The target is the biotin/lipoyl attachment protein from Corynebacterium.

Target sequence: MKICAPFAGIVRYHVAPGQMVATGDVLATVEAVKLEAPVAAPGPGTIGKLGTDDFADVVGGDELLTLEAGEERP

Starting antibody Fv, with residues numbered sequentially along each chain: VH: QVQLQQPGSELVRPGASVKLSCKASGYTNIPFDVHWVKQRPGQGLEWIGNIYTYNGDTNYNEKFKRKATLTVDTSSNTAYMELSSLTSEDSAVYFCTVLRQFYWGQGTSVTVSS VL: DVVMTQTPLSLPVSLGDQASISCRSSQSLLNSNGNTLLHWYLQKPGQSPKLLIYKVSHQFSGVPDRFSGSGSGTDFTLKISRVEAEDLGVYFCSQSNSTSSTFGGGTKLEIK

Predicted complex (target, then binder):
Amino acid sequence: MKICAPFAGIVRYHVAPGQMVATGDVLATVEAVKLEAPVAAPGPGTIGKLGTDDFADVVGGDELLTLEAGEERP
Amino acid sequence: QVQLQQPGSELVRPGASVKLSCKASGYTNIPFDVHWVKQRPGQGLEWIGNIYTYNGDTNYNEKFKRKATLTVDTSSNTAYMELSSLTSEDSAVYFCTVLRQFYWGQGTSVTVSS
Amino acid sequence: DVVMTQTPLSLPVSLGDQASISCRSSQSLLNSNGNTLLHWYLQKPGQSPKLLIYKVSHQFSGVPDRFSGSGSGTDFTLKISRVEAEDLGVYFCSQSNSTSSTFGGGTKLEIK
């Protein structure tokens, strides 16, 4: 599934491709002038590709990364 | 937003070791990458090293390779730094910092005293 | 290793003055992705560093508008348009790359 930016800002990734994550794990943070939002995993899975580079500019709706549904990390 | 909890102070004897803790809260997991920074009284900031929390991989400043050992316990959301063979030169405040060094703990003041 | 040099070491000001702090690196901070990971922090006595500006010129959330950053390559500047009492302390620049970080030596902003 695609995980998208909630608004325009600068993305910082908290995960690497191939990393296993659990529901609620923070995958990235998007930083705007007066707003910082963590982007959390909606369910368990494995990180696919990152949609852009670390510290890149994004706009709302931009793909940040893919999450392939799967088992939770032990 | 993430919060980092560090003990306020540690008093230790020369030649001993100390293990400093950095507990993350405000997220369900400890952040991806934890960095440690030393500050001696009235001095600047020195980067010690980092640990990647998902696999335990570390990078160290060469000055600290034989002084510091970084570990993490993901089950308790706690990162650790052990300082060995303490001397007075190790008396300092030690910070942990996360999320590309955007968030810092309040630091642990280590005093090495005979 | 990247060496970060700040000038001046001490900057005495009057409240309401404009202040300018320089940070220079021993090598270009422009990485292969086109990013320059140069950050500015304020450390007040007895406190941890607090982020002010990241990626040269981006103001962190909650930081007053009077703080601005500029520069490129090896030369970077932090400006405070009107110094207030809460701005006093030691300012640090930093750089980071995938395997290390380094800090400038600090600039103490203090009252004349």

All the structures and binding changes described here were computed, not measured.

Round 1 tried heavy Arg100Lys, in CDR-H3. The arginine had formed a salt bridge with the target's Asp54, hydrogen bonded to the backbone of Tyr13 and rested against Phe55. The substitution was predicted to be beneficial, and the variant became the current lead. Lysine kept the Phe55 contact and lay alongside Arg12, but made neither polar interaction in this model. The contacts alone did not explain the gain, though a slimmer side chain with the same charge may have fitted more easily.

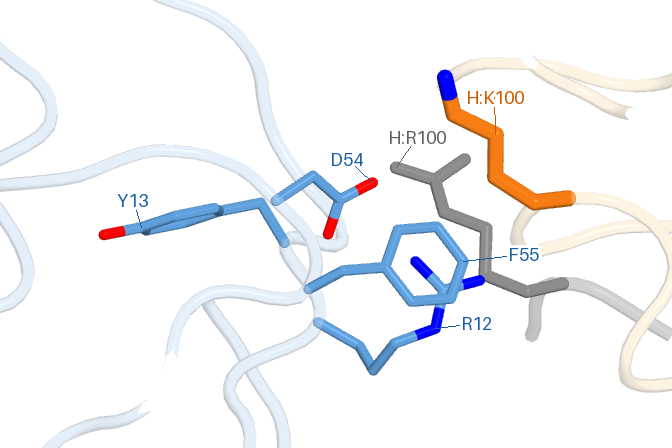
Heavy Arg100Lys, with the old side chain in gray, the new one in orange and the target's Arg12, Tyr13, Asp54 and Phe55 in blue. Only one of the repeated predictions is pictured each time, with dashes for its possible hydrogen bonds; the description keeps to bonds found in a majority of the models.

Round 2 made heavy Tyr27Phe, removing the hydroxyl from a CDR-H1 ring that touched the target's Val26. The predicted effect was neutral, so tyrosine stayed. Phenylalanine found no consistent contact with the target, which suggested that the Val26 contact was worth little at this stage.

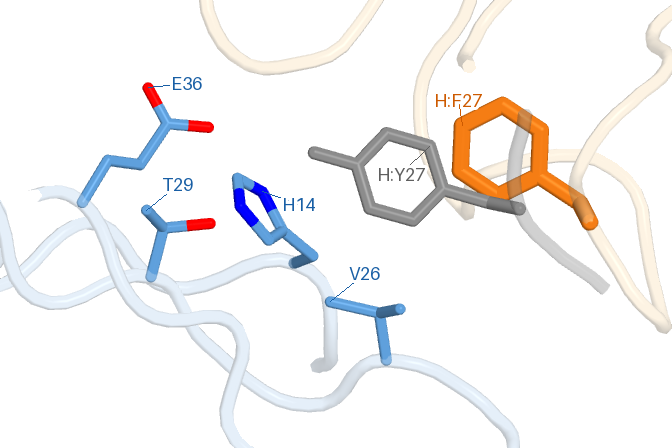
Heavy Tyr27Phe with the target's His14, Val26, Thr29 and Glu36.

Round 3 returned to CDR-H3 with heavy Phe102Glu. The phenylalanine had packed against the target's Arg12 and Phe55. This change was predicted to be strongly deleterious and was discarded. The antibody could no longer be placed on the target with confidence, so there were no new contacts to inspect. A carboxylate might seem a good partner for Arg12, but burying it beside Phe55, with the target's Glu31 nearby, was probably too costly.

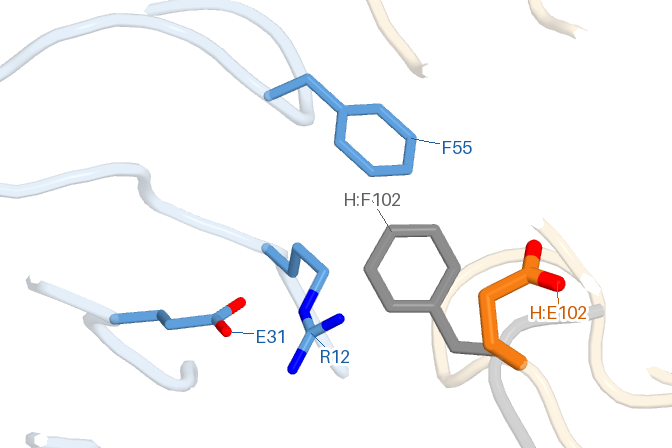
Heavy Phe102Glu with the target's Arg12, Glu31 and Phe55.

In round 4, heavy Tyr54Asp replaced a CDR-H2 ring that lay against the target's Ala16 and Gln19. It too was predicted to be strongly deleterious, leaving the lead unchanged. Again, no reliable binding arrangement emerged. A short, charged aspartate probably could not cover the surface that the broad tyrosine ring had.

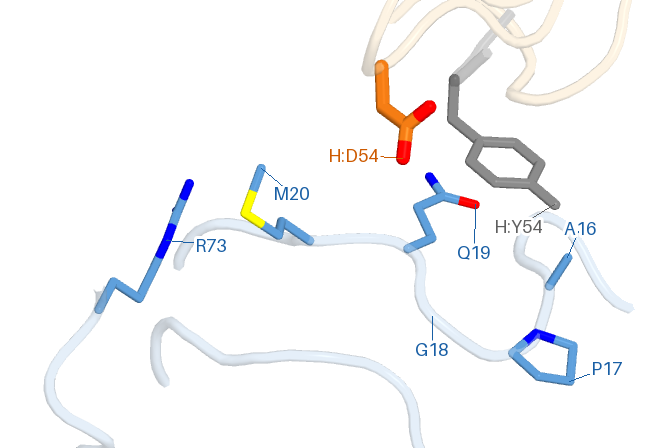
Heavy Tyr54Asp with the target's Ala16 through Met20 and Arg73.

Round 5 tested heavy Phe32Pro in CDR-H1, where the phenylalanine lay along the target's His14, Val15 and Ala16. The substitution was predicted to be neutral and was not kept. Proline still touched His14 and Val15, while the surrounding contacts reshuffled. Heavy Tyr27 gained a hydrogen bond to the target's His14, heavy Asn29 one to the Met20 backbone, and the heavy Lys100 backbone one to Arg12. Meanwhile, heavy Tyr54, Leu99 and Lys100 lost their packing against Gln19, His14 and Arg12, respectively. The gains and losses may simply have cancelled.

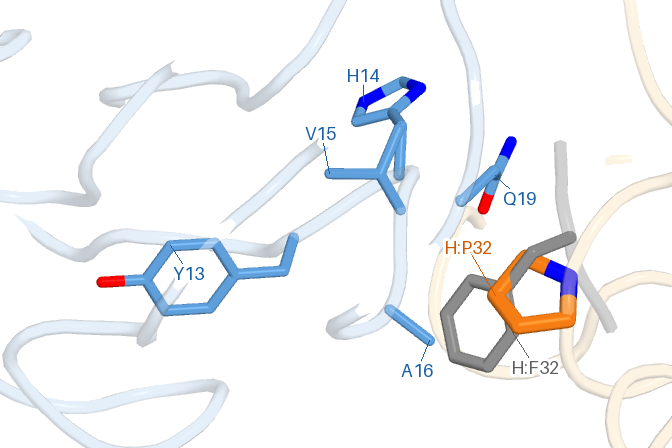
Heavy Phe32Pro with the target's Tyr13 through Ala16 and Gln19.

Round 6 moved to the light chain framework with light Tyr54Ile. This tyrosine had touched the target's Ile10, Glu31 and Phe55. The prediction was neutral, and the lead kept its tyrosine. Isoleucine held on to Ile10 and Phe55 but not Glu31. Elsewhere, heavy Asn29 gained a hydrogen bond to the target's Val26 backbone, while some contacts with Arg12, Lys34 and Phe55 fell away. Hydrophobic packing therefore seemed to matter more here than the ring itself.

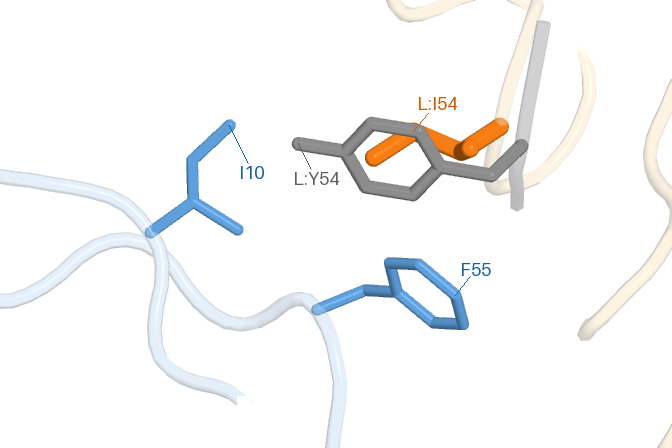
Light Tyr54Ile with the target's Ile10 and Phe55, the old binder overlaid on the new pose.

Round 7 introduced light Phe60Lys in CDR-L2, where the phenylalanine had rested on the target's Glu31. This was predicted to be beneficial, and it joined heavy Lys100 in the current lead. The lysine still packed against Glu31 and now formed salt bridges with Glu31 and Glu36. Neighboring light Ser61 also gained a hydrogen bond to Glu31. Giving this acidic patch a positive partner apparently outweighed any repulsion from the target's nearby Arg12.

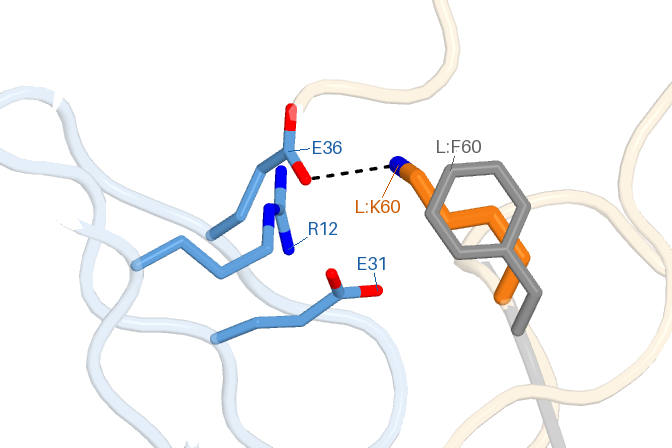
Light Phe60Lys with the target's Arg12, Glu31 and Glu36.

Round 8 tried heavy Phe32Tyr, adding a hydroxyl to the ring that covered the target's His14, Val15 and Ala16. Its effect was predicted to be neutral, and it was set aside. Tyrosine covered the same residues, although light His39 lost touch with the target's Phe55. The hydroxyl seemed to be tolerated without finding a useful partner.

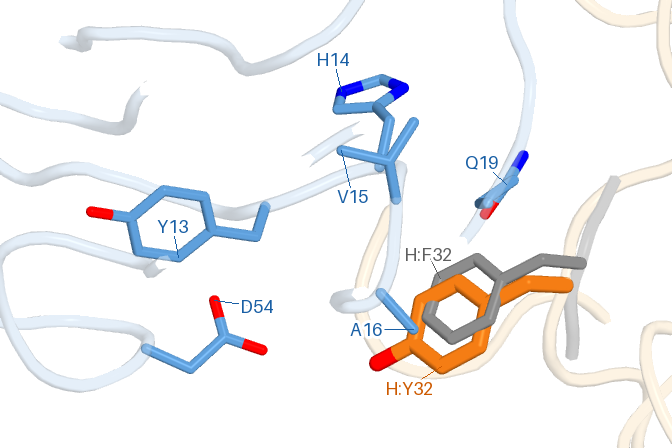
Heavy Phe32Tyr with the target's Tyr13 through Ala16, Gln19 and Asp54.

In round 9, heavy Phe102Ile put a branched aliphatic side chain in place of the ring that met the target's Arg12 and Phe55. The substitution was predicted to be beneficial and was carried forward. Isoleucine kept only the Phe55 contact, and a salt bridge between heavy Lys100 and the target's Asp54, present in the preceding lead, disappeared. However, heavy Tyr27 gained packing against the target's His14, Thr29 and Pro38. The smaller residue may have let the heavy chain settle more closely. Together with the glutamate result, this suggested that position 102 needed to be hydrophobic, but not necessarily aromatic.

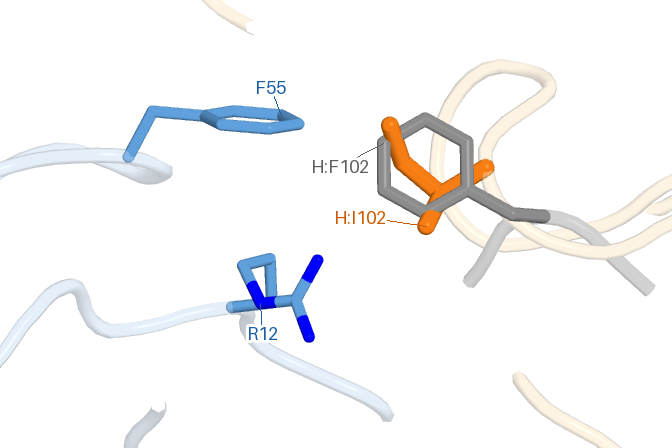
Heavy Phe102Ile with the target's Arg12 and Phe55.

Round 10 made heavy Leu99Phe, enlarging a CDR-H3 residue that touched the target's His14. The change was predicted to be strongly deleterious, so leucine remained. Phenylalanine still reached His14, but heavy Tyr27 came away from the target's Thr29 and Pro38, and light Ser61 from Lys34. Losses on both chains hinted that the extra bulk propped the interface open.

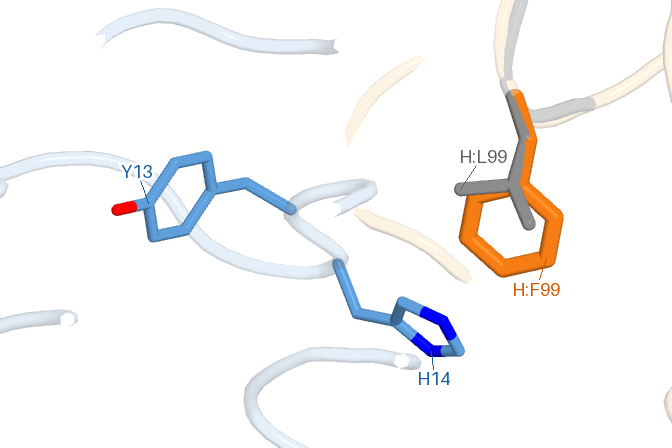
Heavy Leu99Phe with the target's Tyr13 and His14.

Round 11 tested heavy Lys100Leu. In the current lead, the lysine's only steady contact was with the target's Phe55. Leucine was predicted to be strongly deleterious and was dropped. It preserved that packing, but light Asn35 lost its hydrogen bond to the target's Asp54 backbone, and light Tyr54 lost one to Glu31. The positive charge may have been helping near this acidic surface even without a persistent salt bridge.

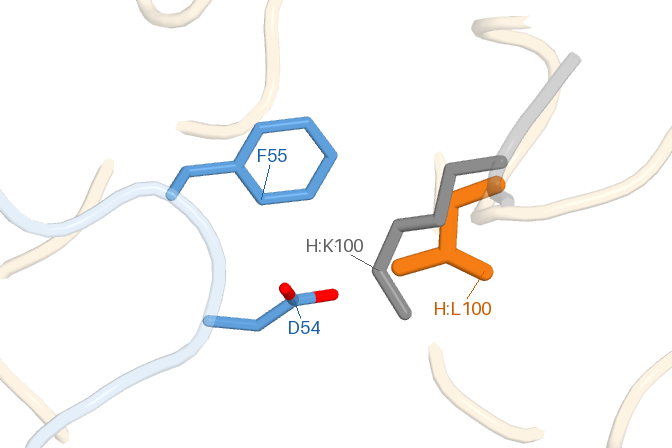
Heavy Lys100Leu with the target's Asp54 and Phe55.

Round 12 stayed at that position with heavy Lys100Tyr, offering the target's Phe55 a ring in place of the lysine chain. The prediction was again strongly deleterious, and lysine was retained. Tyrosine packed against both Asp54 and Phe55, and heavy Ile102 picked up the target's Arg12, so more contact did not mean better predicted binding. With both uncharged replacements faring badly, and lysine outdoing arginine, the site seemed to prefer a slender cation.

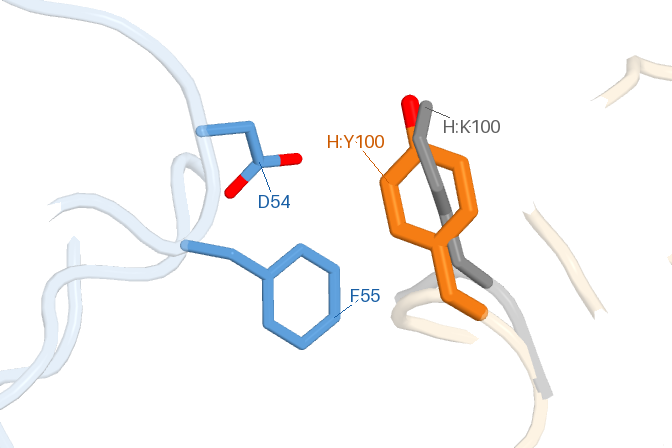
Heavy Lys100Tyr with the target's Asp54 and Phe55.

Round 13 made heavy Thr28Gly, removing a CDR-H1 side chain at a position that hydrogen bonded to the target's Asp25. This was predicted to be deleterious and was not adopted. Glycine made no lasting contact with the target. The missing hydrogen bond was the simplest explanation, though glycine may also have loosened the loop.

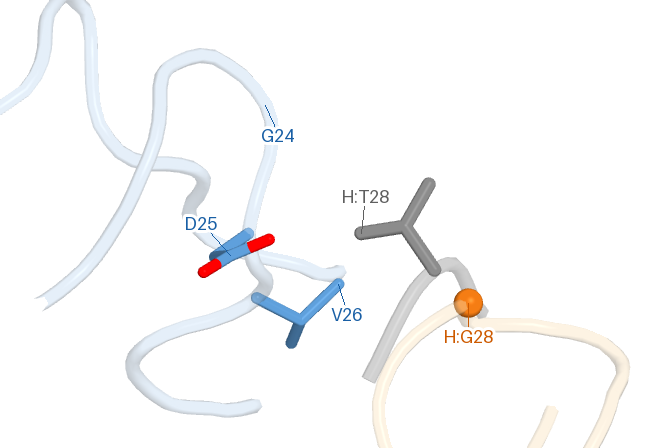
Heavy Thr28Gly with the target's Gly24, Asp25 and Val26.

Round 14 tried heavy Phe32Thr. Besides covering the target's His14, Val15 and Ala16, the phenylalanine now shared a backbone-to-backbone hydrogen bond with His14. The substitution was predicted to be deleterious, and the lead stood. Threonine kept that bond and the packing on His14 and Val15, but fell short of Ala16. Proline had also missed Ala16 without penalty, albeit in an earlier lead, so that loss was an incomplete explanation. A ring, whether aromatic or proline's, may have suited this stretch better than a small polar side chain.

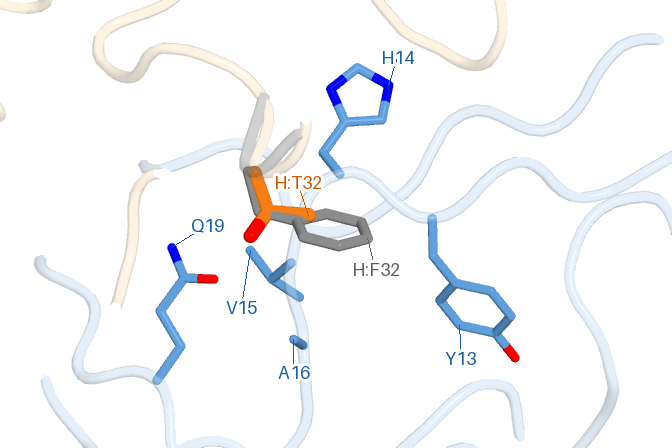
Heavy Phe32Thr with the target's Tyr13 through Ala16 and Gln19.

Round 15 tested heavy Tyr27Leu. By now the tyrosine was nestled against the target's His14, Val26, Thr29 and Pro38. Leucine was predicted to be strongly deleterious and was rejected. It made no stable contact, and the antibody shifted on the target. Heavy Ile30 moved onto His14 and Val26, heavy Asn29 left Asp25 and changed how it bonded to Val26, and heavy Phe32 lost its backbone bond to His14. The tyrosine had apparently become an anchor, which could explain why replacing it cost so much more than in round 2, although leucine was also a bigger change than phenylalanine.

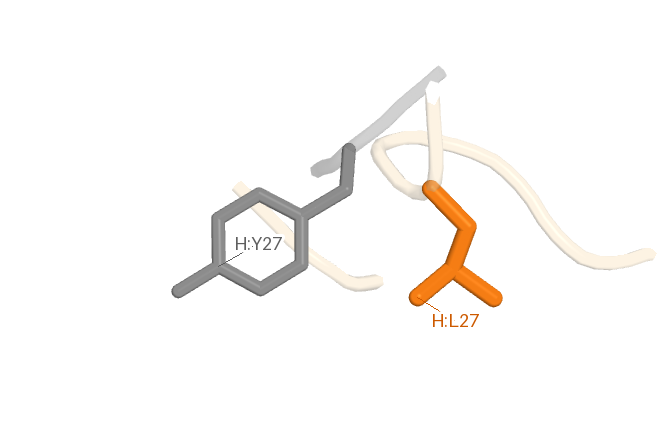
Heavy Tyr27Leu, with the old binder overlaid on the new pose and no target residue close enough to be drawn.

The best design was the lead from round 9, combining heavy Arg100Lys, heavy Phe102Ile and light Phe60Lys. It had a confidently modelled interface and was predicted to bind far better than the starting antibody.

Final sequences: VH: QVQLQQPGSELVRPGASVKLSCKASGYTNIPFDVHWVKQRPGQGLEWIGNIYTYNGDTNYNEKFKRKATLTVDTSSNTAYMELSSLTSEDSAVYFCTVLKQIYWGQGTSVTVSS VL: DVVMTQTPLSLPVSLGDQASISCRSSQSLLNSNGNTLLHWYLQKPGQSPKLLIYKVSHQKSGVPDRFSGSGSGTDFTLKISRVEAEDLGVYFCSQSNSTSSTFGGGTKLEIK

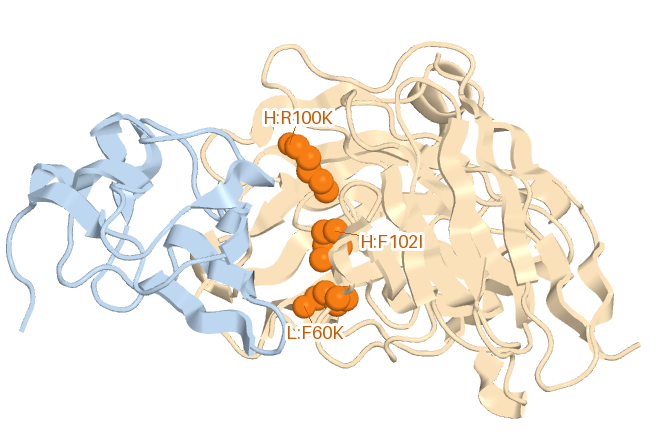
The final complex, with the target in pale blue, the antibody in pale orange and the side chains that differ from the start as orange spheres.

The predictions favored a binder that surrounds the target's Phe55 with hydrophobic groups and meets the neighboring acids with positive charge. That meant a compact nonpolar residue such as isoleucine at heavy 102, a hydrophobic one at light 54, lysine at heavy 100 near the target's Asp54, and lysine at light 60 facing Glu31 and Glu36. Around the target's His14, they favored tyrosine at heavy 27, leucine at heavy 99 and a ring at heavy 32, flanked by a hydrogen-bonding threonine at heavy 28 and tyrosine at heavy 54. The changes to avoid were acidic residues at heavy 54 or 102, extra bulk at heavy 99, uncharged residues at heavy 100, and shrinking heavy 27, 28 or 32 to leucine, glycine or threonine, respectively.